# Redesigning a Minibinder for a DUF1877 Domain-Containing Protein, Change by Change

The target is a DUF1877 domain-containing protein from Gammaproteobacteria.

Target sequence: MMSSLIHLYLVDEDVYPNTLTGDDEAKYQALLRITEDEAIRWQSLELNMRGFIPALATWDKIAGNSKLLSVCSFHYYPHQLIGPAADLSGSFGFFPAKMVQDLFSVMQKHYDFDLDSPKGHDIIEAIEAELGEVDFQAYEIVRDRYFVSFRDAAEQGKAIVVLIED

Starting binder: MTREEKKREYEEALAEALRLAQEAADEAEDELTAKFILLIAKATIDHAREEFEEYMKTGDLGSFSLAISLLYGVIGYLRHKIRKARARRQ

Predicted starting complex, target first:
């Protein structure tokens, strides 16, 4: 199975465009250029999607109401830039600065959650029952890299752009 | 937009997201891919529902904007997955 590259860019929210023109590819390329030109900090992960998706789902279950999977998982969030029913690739997501701060608060509360605890075992069992055998080593990689990226962005009042390349 | 118009927009976007989620899962190349698509769609729809319910409770326009953004975002994701799945079959 192929790995994907998950890129996390920290950007000033106000440089992210309110509108884009052109077809879907032109809009994608414009967002990519703006993100890469304006990013203050960039991190990349190389992970199989069978590891990445369950890692995010695990975070959501640990937190109870964390929205990491719904926001981090291939959503183009600021639909106002391109209008309703936009047909941009689902590989390009956006966390506004306020959402970054809210999610980091949740990450801080649960960073030290013990997956070897009885509750941790229940969570792992639930994930595996739904998704089959998964590589939870990816959980620690995602936890640590998302934590650092969200911490740094939250402290600086920055937004985060997620780009996933297959 | 009135409150009634916002509710209608939310309900229409929700219905479209649910329809596309099923279509994308049906078009998926294997069962695991379909499960991932449905998991992402469910998480996003649940998040949007929570934000829309907050809007209905408090009138907070930010919650409505987020709910709509989440639904349109997942619609875009699902359309992309359907397009890719169909391209693979050609």

The structures and the shifts in binding described here were all computed; none was measured.

## S65W

The first change was made to the starting design, which served as the template, the best design so far. S65, on the binder's helix 3, only grazed the target's H79. The change swapped this small polar residue for a large aromatic one.

In the presence of S65W, predicted binding to the target appeared unaffected, so the template stayed as it was. W65 found no lasting contact with the target. Size alone probably gains little where a side chain has no surface to rest on.

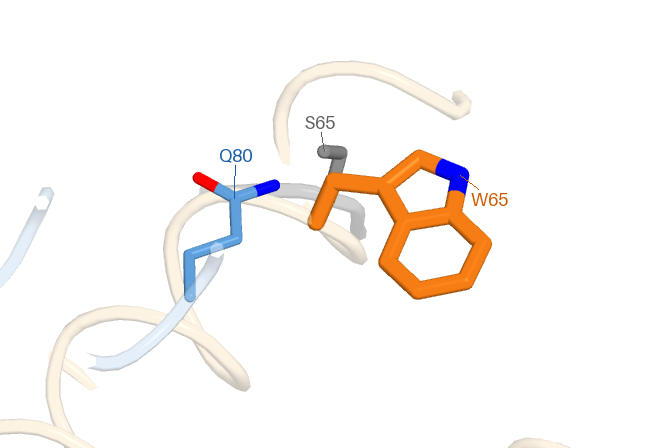
Close-up of S65W, with the old side chain in gray, the new one in orange and the target's Q80 in blue. Here and below, any dashes link polar atoms that lie close in one sampled model; a bond that most other predictions lack is treated as absent in the text.

## F36M and I40Y

Both residues sit on the binder's helix 2. F36 lay against the target's R50, I53 and L131, and I40 against its I53 and F74.

Our model suggested that the pair did not affect recognition of the target, and the template was kept. M36 held the old contacts and added the target's M49 and P54, while Y40 moved to L69 and S73. Elsewhere, binder L66 lost the target's M99 and binder Y77 lost F74. Those losses may have offset the gains.

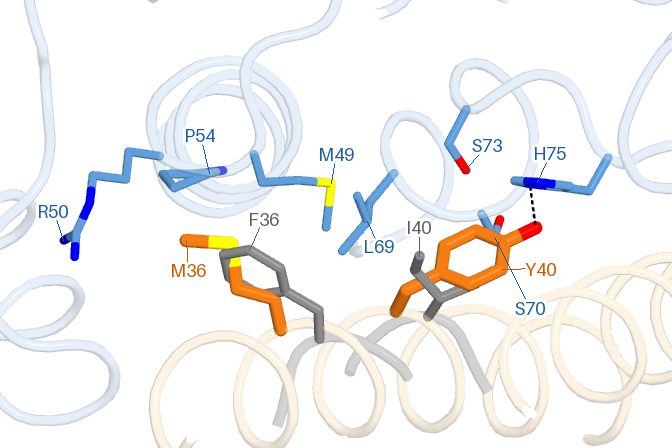
Close-up of F36M and I40Y with the target's M49, R50, P54, L69, S70, S73 and H75.

## L39I and A43S

Two helix 2 residues changed here, and both touched the target's L69. L39 also reached L131.

It was predicted binding that was assessed for this double variant, and it bound less strongly than the template, which was retained. The model gave no pose clear enough to read new contacts from. Serine is more polar than alanine and may suit the greasy L69 less well, but the two changes cannot be separated.

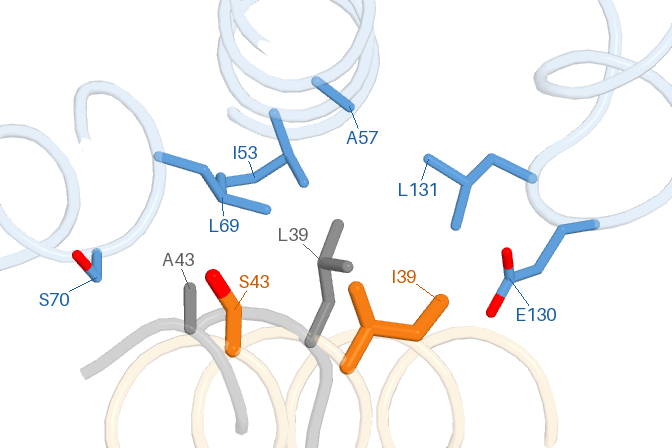
Close-up of L39I and A43S with the target's I53, A57, L69, S70, E130 and L131.

## F36Y and I68V

F36 came up again, still against the target's R50, I53 and L131. It was paired with I68 on helix 3, which touched the target's H79.

In the presence of F36Y and I68V, predicted binding appeared unaffected, and the template did not change. Y36 kept its neighbors and added the target's P54, and V68 still met H79, though binder L66 lost M99. Both replacements are similar enough to the originals that a small effect is unsurprising.

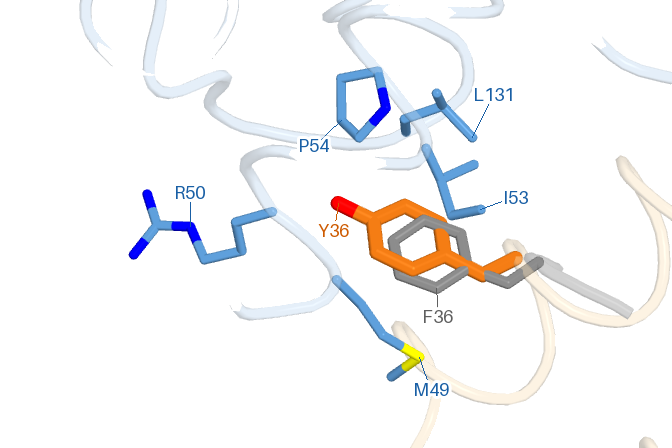
Close-up of F36Y with the target's M49, R50, I53, P54 and L131.

## H47E and Y72W

H47, on helix 2, touched the target's K67 and S70 and hydrogen-bonded to S70. Y72, on helix 3, lay against the target's H79.

Our model suggested that this pair hindered recognition of the target, so the template was left alone. No reliable pose emerged. A glutamate near the target's K67 sounds attractive on charge alone, yet any such benefit did not carry the pair. The contacts cannot say which change did the harm.

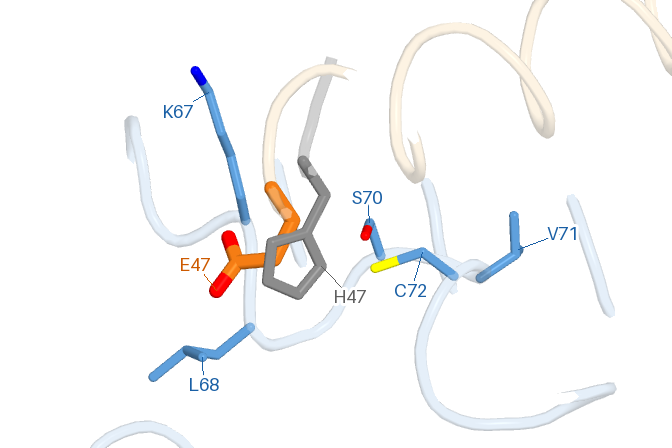
Close-up of H47E with the target's K67, L68, S70, V71 and C72.

## H47E and R83S

H47E returned with a different partner. Binder H47 still had its contacts with the target's K67 and S70, and R83, on helix 3, formed a salt bridge with the target's D87.

Predicted binding was again what was assessed, and this variant bound less strongly than the template, which stayed. Its pose was also too uncertain to interpret. Uncharged serine cannot replace arginine's salt bridge, which may be part of the cost, but the share owed to H47E remains open.

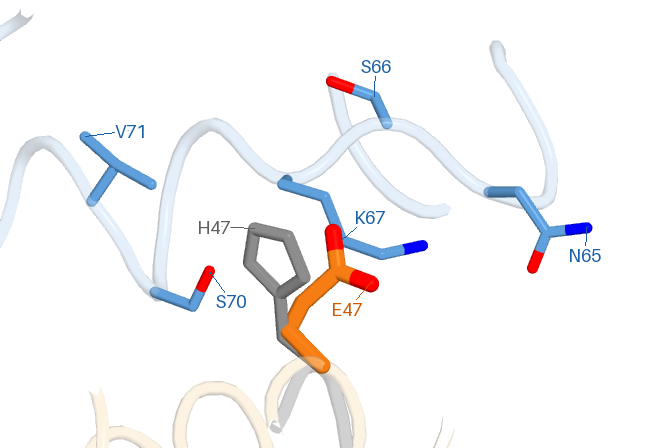
Close-up of H47E, laid onto the earlier design's pose, with the target's N65, S66, K67, S70 and V71.

## S69P

S69, on the binder's helix 3, rested against the target's Y77. Here it changed alone, to proline.

In the presence of S69P, predicted binding to the target appeared enhanced, and the variant became the new template. P69 met the target's Q80 instead of Y77, and the whole pose shifted. One swapped contact does not explain the gain; the shift may matter more.

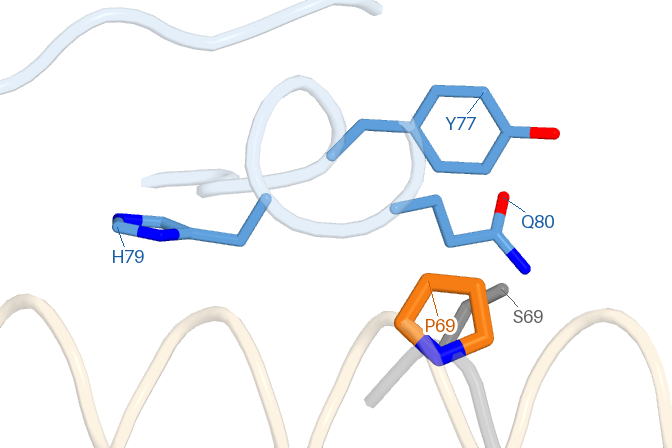
Close-up of S69P with the target's Y77, H79 and Q80.

## I40Y and V74F

In the new template, I40 touched only the target's I53. V74, on helix 3, had no steady contact with the target.

Our model suggested that I40Y and V74F together hindered recognition of the target, and the template was kept. Y40 reached I53, S73 and F74, more of the target than before, while F74 of the binder still touched nothing steadily. The contacts do not explain the result, a reminder that a longer contact list is not always a better interface.

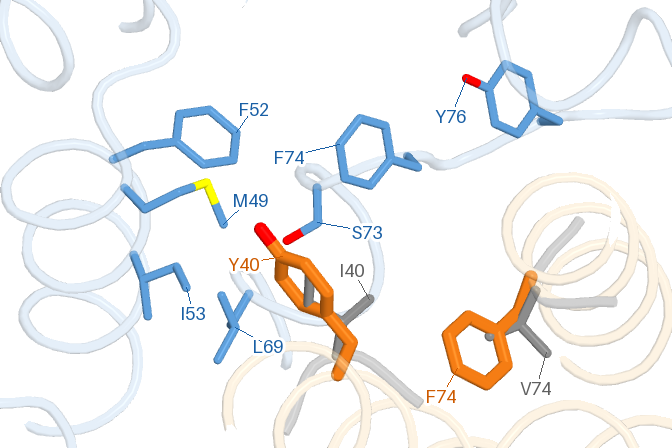
Close-up of I40Y and V74F with the target's M49, F52, I53, L69, S73, F74 and Y76.

## I40L and P69L

This round changed I40, beside the target's I53, and P69, beside the target's Q80.

The double variant was predicted to bind less strongly than the template, so neither change was carried forward. L40 left I53 for the target's L69 and S73, while L69 of the binder touched Y77 and H79. Losing I53 may have hurt, but the pair does not show which position was responsible.

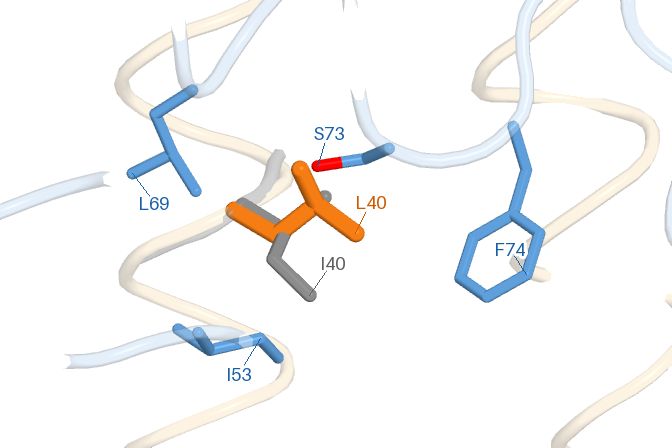
Close-up of I40L with the target's I53, L69, S73 and F74.

## T33D and H47W

Both residues sit on helix 2. T33 hydrogen-bonded to the target's R50, and H47 had its contacts with K67 and S70, including the hydrogen bond to S70.

In the presence of T33D and H47W, predicted binding appeared enhanced, and both changes entered the template. D33 came only lightly near R50, though their charges are opposite. W47 touched the target's K67, M99 and L103, and binder L32, A43 and T44 gained contacts with L131, S66 and S73. Tryptophan's broad aromatic surface probably suits the apolar M99 and L103, but the credit belongs to the pair.

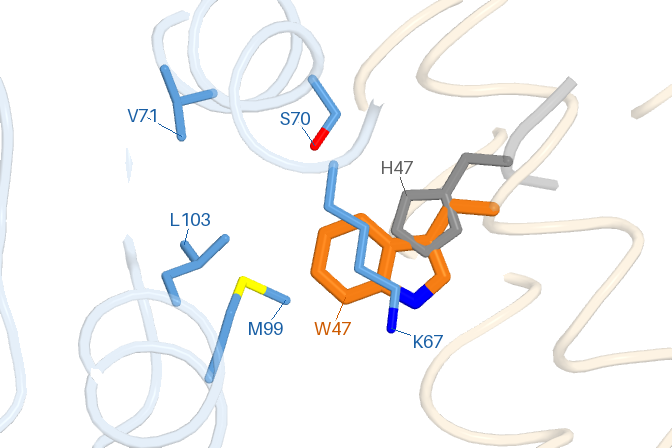
Close-up of H47W with the target's K67, S70, V71, M99 and L103.

## L32V and L70M

L32, on helix 2, touched the target's L131, and L70, on helix 3, touched its F74.

Our model suggested that these changes did not affect recognition of the target, and the template stood. V32 met R50 rather than L131, M70 added M99 to F74, and binder Y72 gained Q80. All four side chains are apolar, which may be why the exchange came out even.

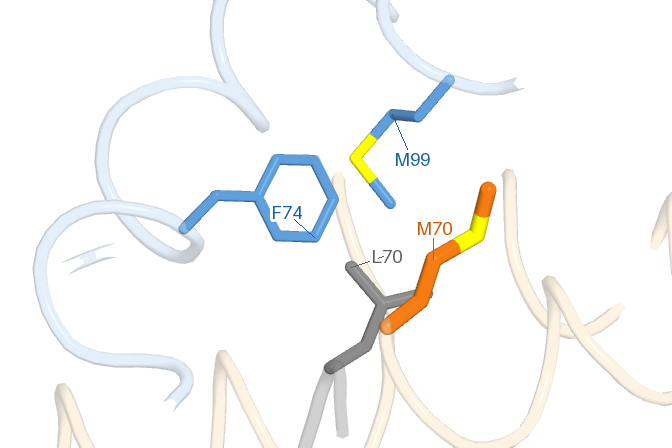
Close-up of L70M with the target's F74 and M99.

## A43Q

A43, on helix 2, nestled against the target's S66 and L69. It changed alone, to a longer, polar residue.

This variant was predicted to bind far less strongly than the template, which was kept. Q43 hydrogen-bonded to the target's D60 and S70, including S70's backbone, and still touched L69. But the pose shifted: binder F36 lost R50, and I40 lost I53 and C72 while gaining F74. The larger side chain probably did not fit without disturbing its neighbors, and new hydrogen bonds did not make up for that.

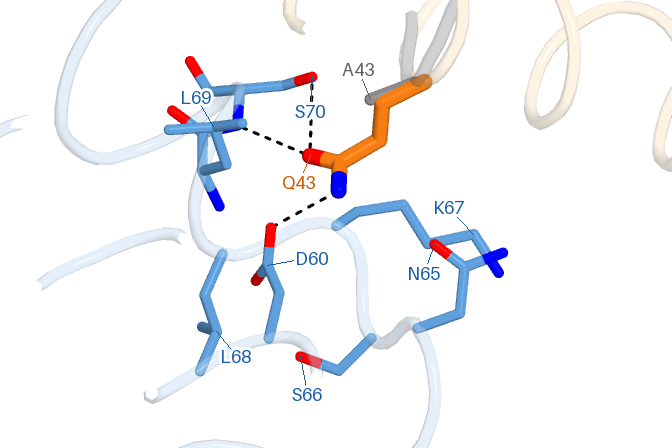
Close-up of A43Q with the target's D60, N65, S66, K67, L68, L69 and S70.

## Y72I

Y72, on helix 3, lay against the target's Y77, G83 and P84.

In the presence of Y72I, predicted binding appeared unaffected, and the template remained. I72 kept only Y77. Losing G83 and P84 at no visible cost suggests those contacts contributed little.

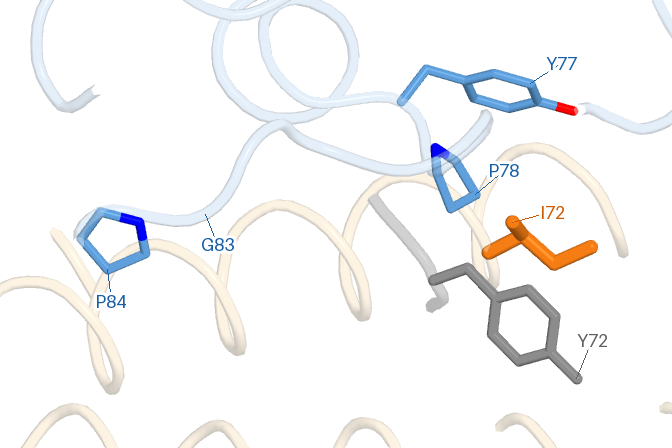
Close-up of Y72I with the target's Y77, P78, G83 and P84.

## P69L and Y72H

P69L returned, now beside Y72H. P69 touched the target's Y77 and H79, and Y72 touched Y77, G83 and P84.

Our model suggested that the pair enhanced recognition of the target, and both changes joined the template. Binder L69 now met the target's P96 and M99, while H72 came only lightly near Y77 and Q80. Leucine's apolar side chain plausibly suits P96 and M99, though the pair does not isolate its effect.

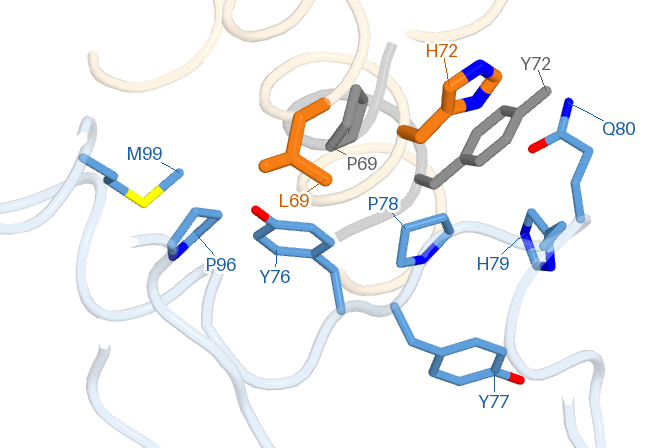
Close-up of P69L and Y72H with the target's Y76, Y77, P78, H79, Q80, P96 and M99.

## T44Y

T44, on helix 2, touched the target's S70 and S73 and hydrogen-bonded to S73.

The variant was predicted to bind far less strongly than the template, which was retained. Y44 hydrogen-bonded to the backbone of S70 but lost S73, and binder W47 and L69 lost S70 and M99. The bulkier tyrosine probably crowded a place that suited a small side chain.

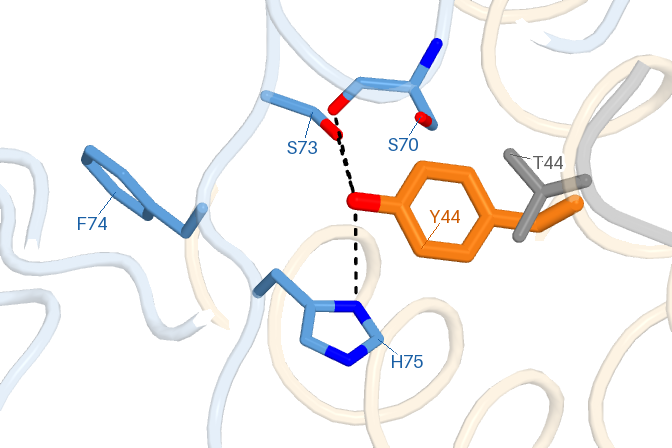
Close-up of T44Y with the target's S70, S73, F74 and H75.

## L66F and L70I

Both residues sit on helix 3, and both touched the target's M99.

In the presence of L66F and L70I, predicted binding appeared enhanced, and the pair was carried forward. F66 touched K98 as well as M99, and I70 turned to F74. Binder L32 gained R50 and W47 gained F74, while L69 lost M99. Phenylalanine's larger apolar surface may help around M99, but the two changes were not tested apart.

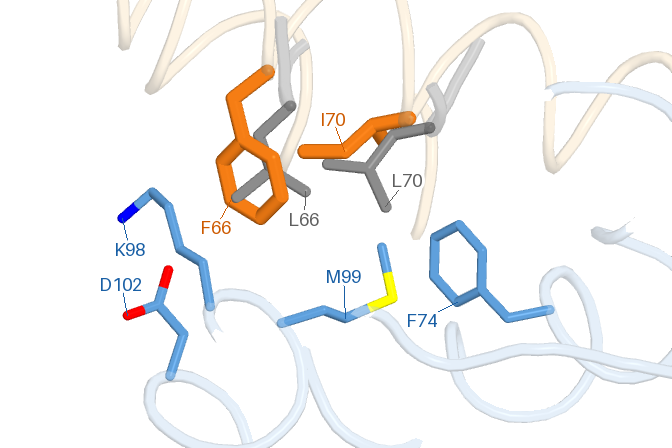
Close-up of L66F and L70I with the target's F74, K98, M99 and D102.

## I70M

I70, now in the template, touched the target's F74. This round changed it alone.

Our model suggested that I70M hindered recognition of the target, so isoleucine stayed. M70 still met F74, and binder L69 gained it, but W47 lost it. K35 also lost L131 and its hydrogen bond to the backbone of E130. Those distant losses fit the poorer prediction, though the contacts do not show how position 70 caused them.

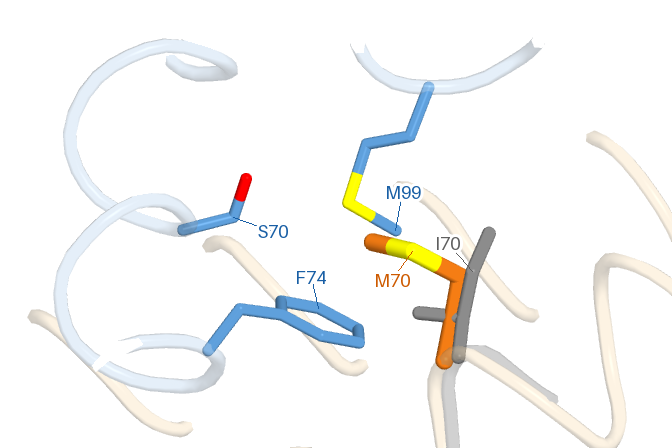
Close-up of I70M with the target's S70, F74 and M99.

## L32W and I40F

Both residues are on helix 2. L32 touched the target's R50 and L131, and I40 touched its I53 and C72.

This double variant was predicted to bind far less strongly than the template, which was kept. No dependable pose came out of the model. Two larger aromatic side chains may be too bulky for this part of the interface, but their effects cannot be divided.

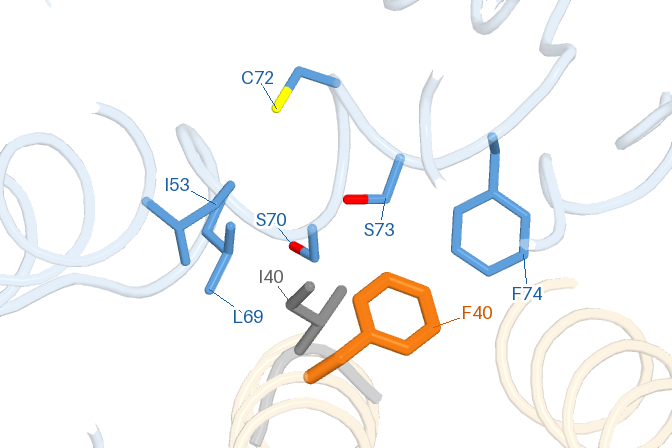
Close-up of I40F with the target's I53, L69, S70, C72, S73 and F74.

## The best design

The best design overall was the template set by L66F and L70I. It also carries T33D, H47W, P69L and Y72H, and it was predicted to bind far more strongly than the starting design.

Final binder: MTREEKKREYEEALAEALRLAQEAADEAEDELDAKFILLIAKATIDWAREEFEEYMKTGDLGSFSFAILILHGVIGYLRHKIRKARARRQ

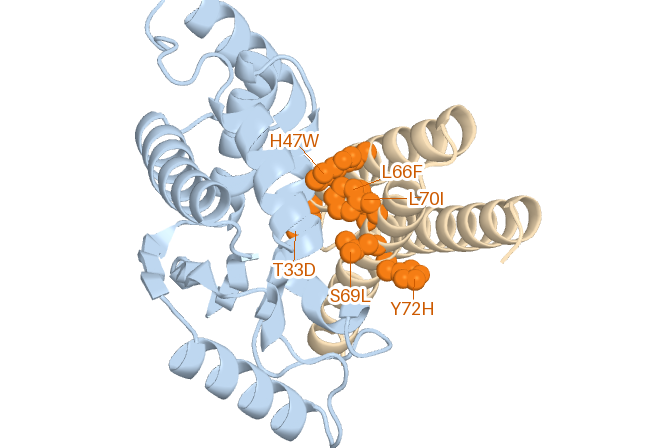
The whole final complex, with the target in pale blue, the binder in pale orange and the side chains that differ from the start as orange spheres.

## What this target wants from a binder

The predictions favor an apolar stripe along helix 2. In the final model, binder L32, F36, L39 and I40 cover the target's I53, P54, L69 and L131. Position 36 tolerated methionine or tyrosine, each tested with a partner. Position 40 is best left as isoleucine: its replacements never improved the prediction, though none was tested alone.

Positions 43 and 44 favor small side chains. A43Q and T44Y were each tested alone, and each was predicted to be much worse despite forming hydrogen bonds. At 47, the predictions favor tryptophan, which reaches the target's K67, M99 and L103, over glutamate, though every test there included a partner.

On helix 3, apolar residues at 66, 69 and 70 suit the target's F74, P96 and M99. Isoleucine beat methionine at 70 in a direct test, while the value of F66 and L69 rests on paired changes. Position 72 looks forgiving, since Y72I alone changed nothing.

Charge matters at the edges. In the final model, binder D30 and D33 form salt bridges with the target's R50, and E50 does so with K67. E51, however, sits near the target's D102, which has the same charge; a neutral or positive residue there is an untested idea. Above all, the predictions favor keeping the helices well seated over adding bulk or hydrogen bonds that disturb them.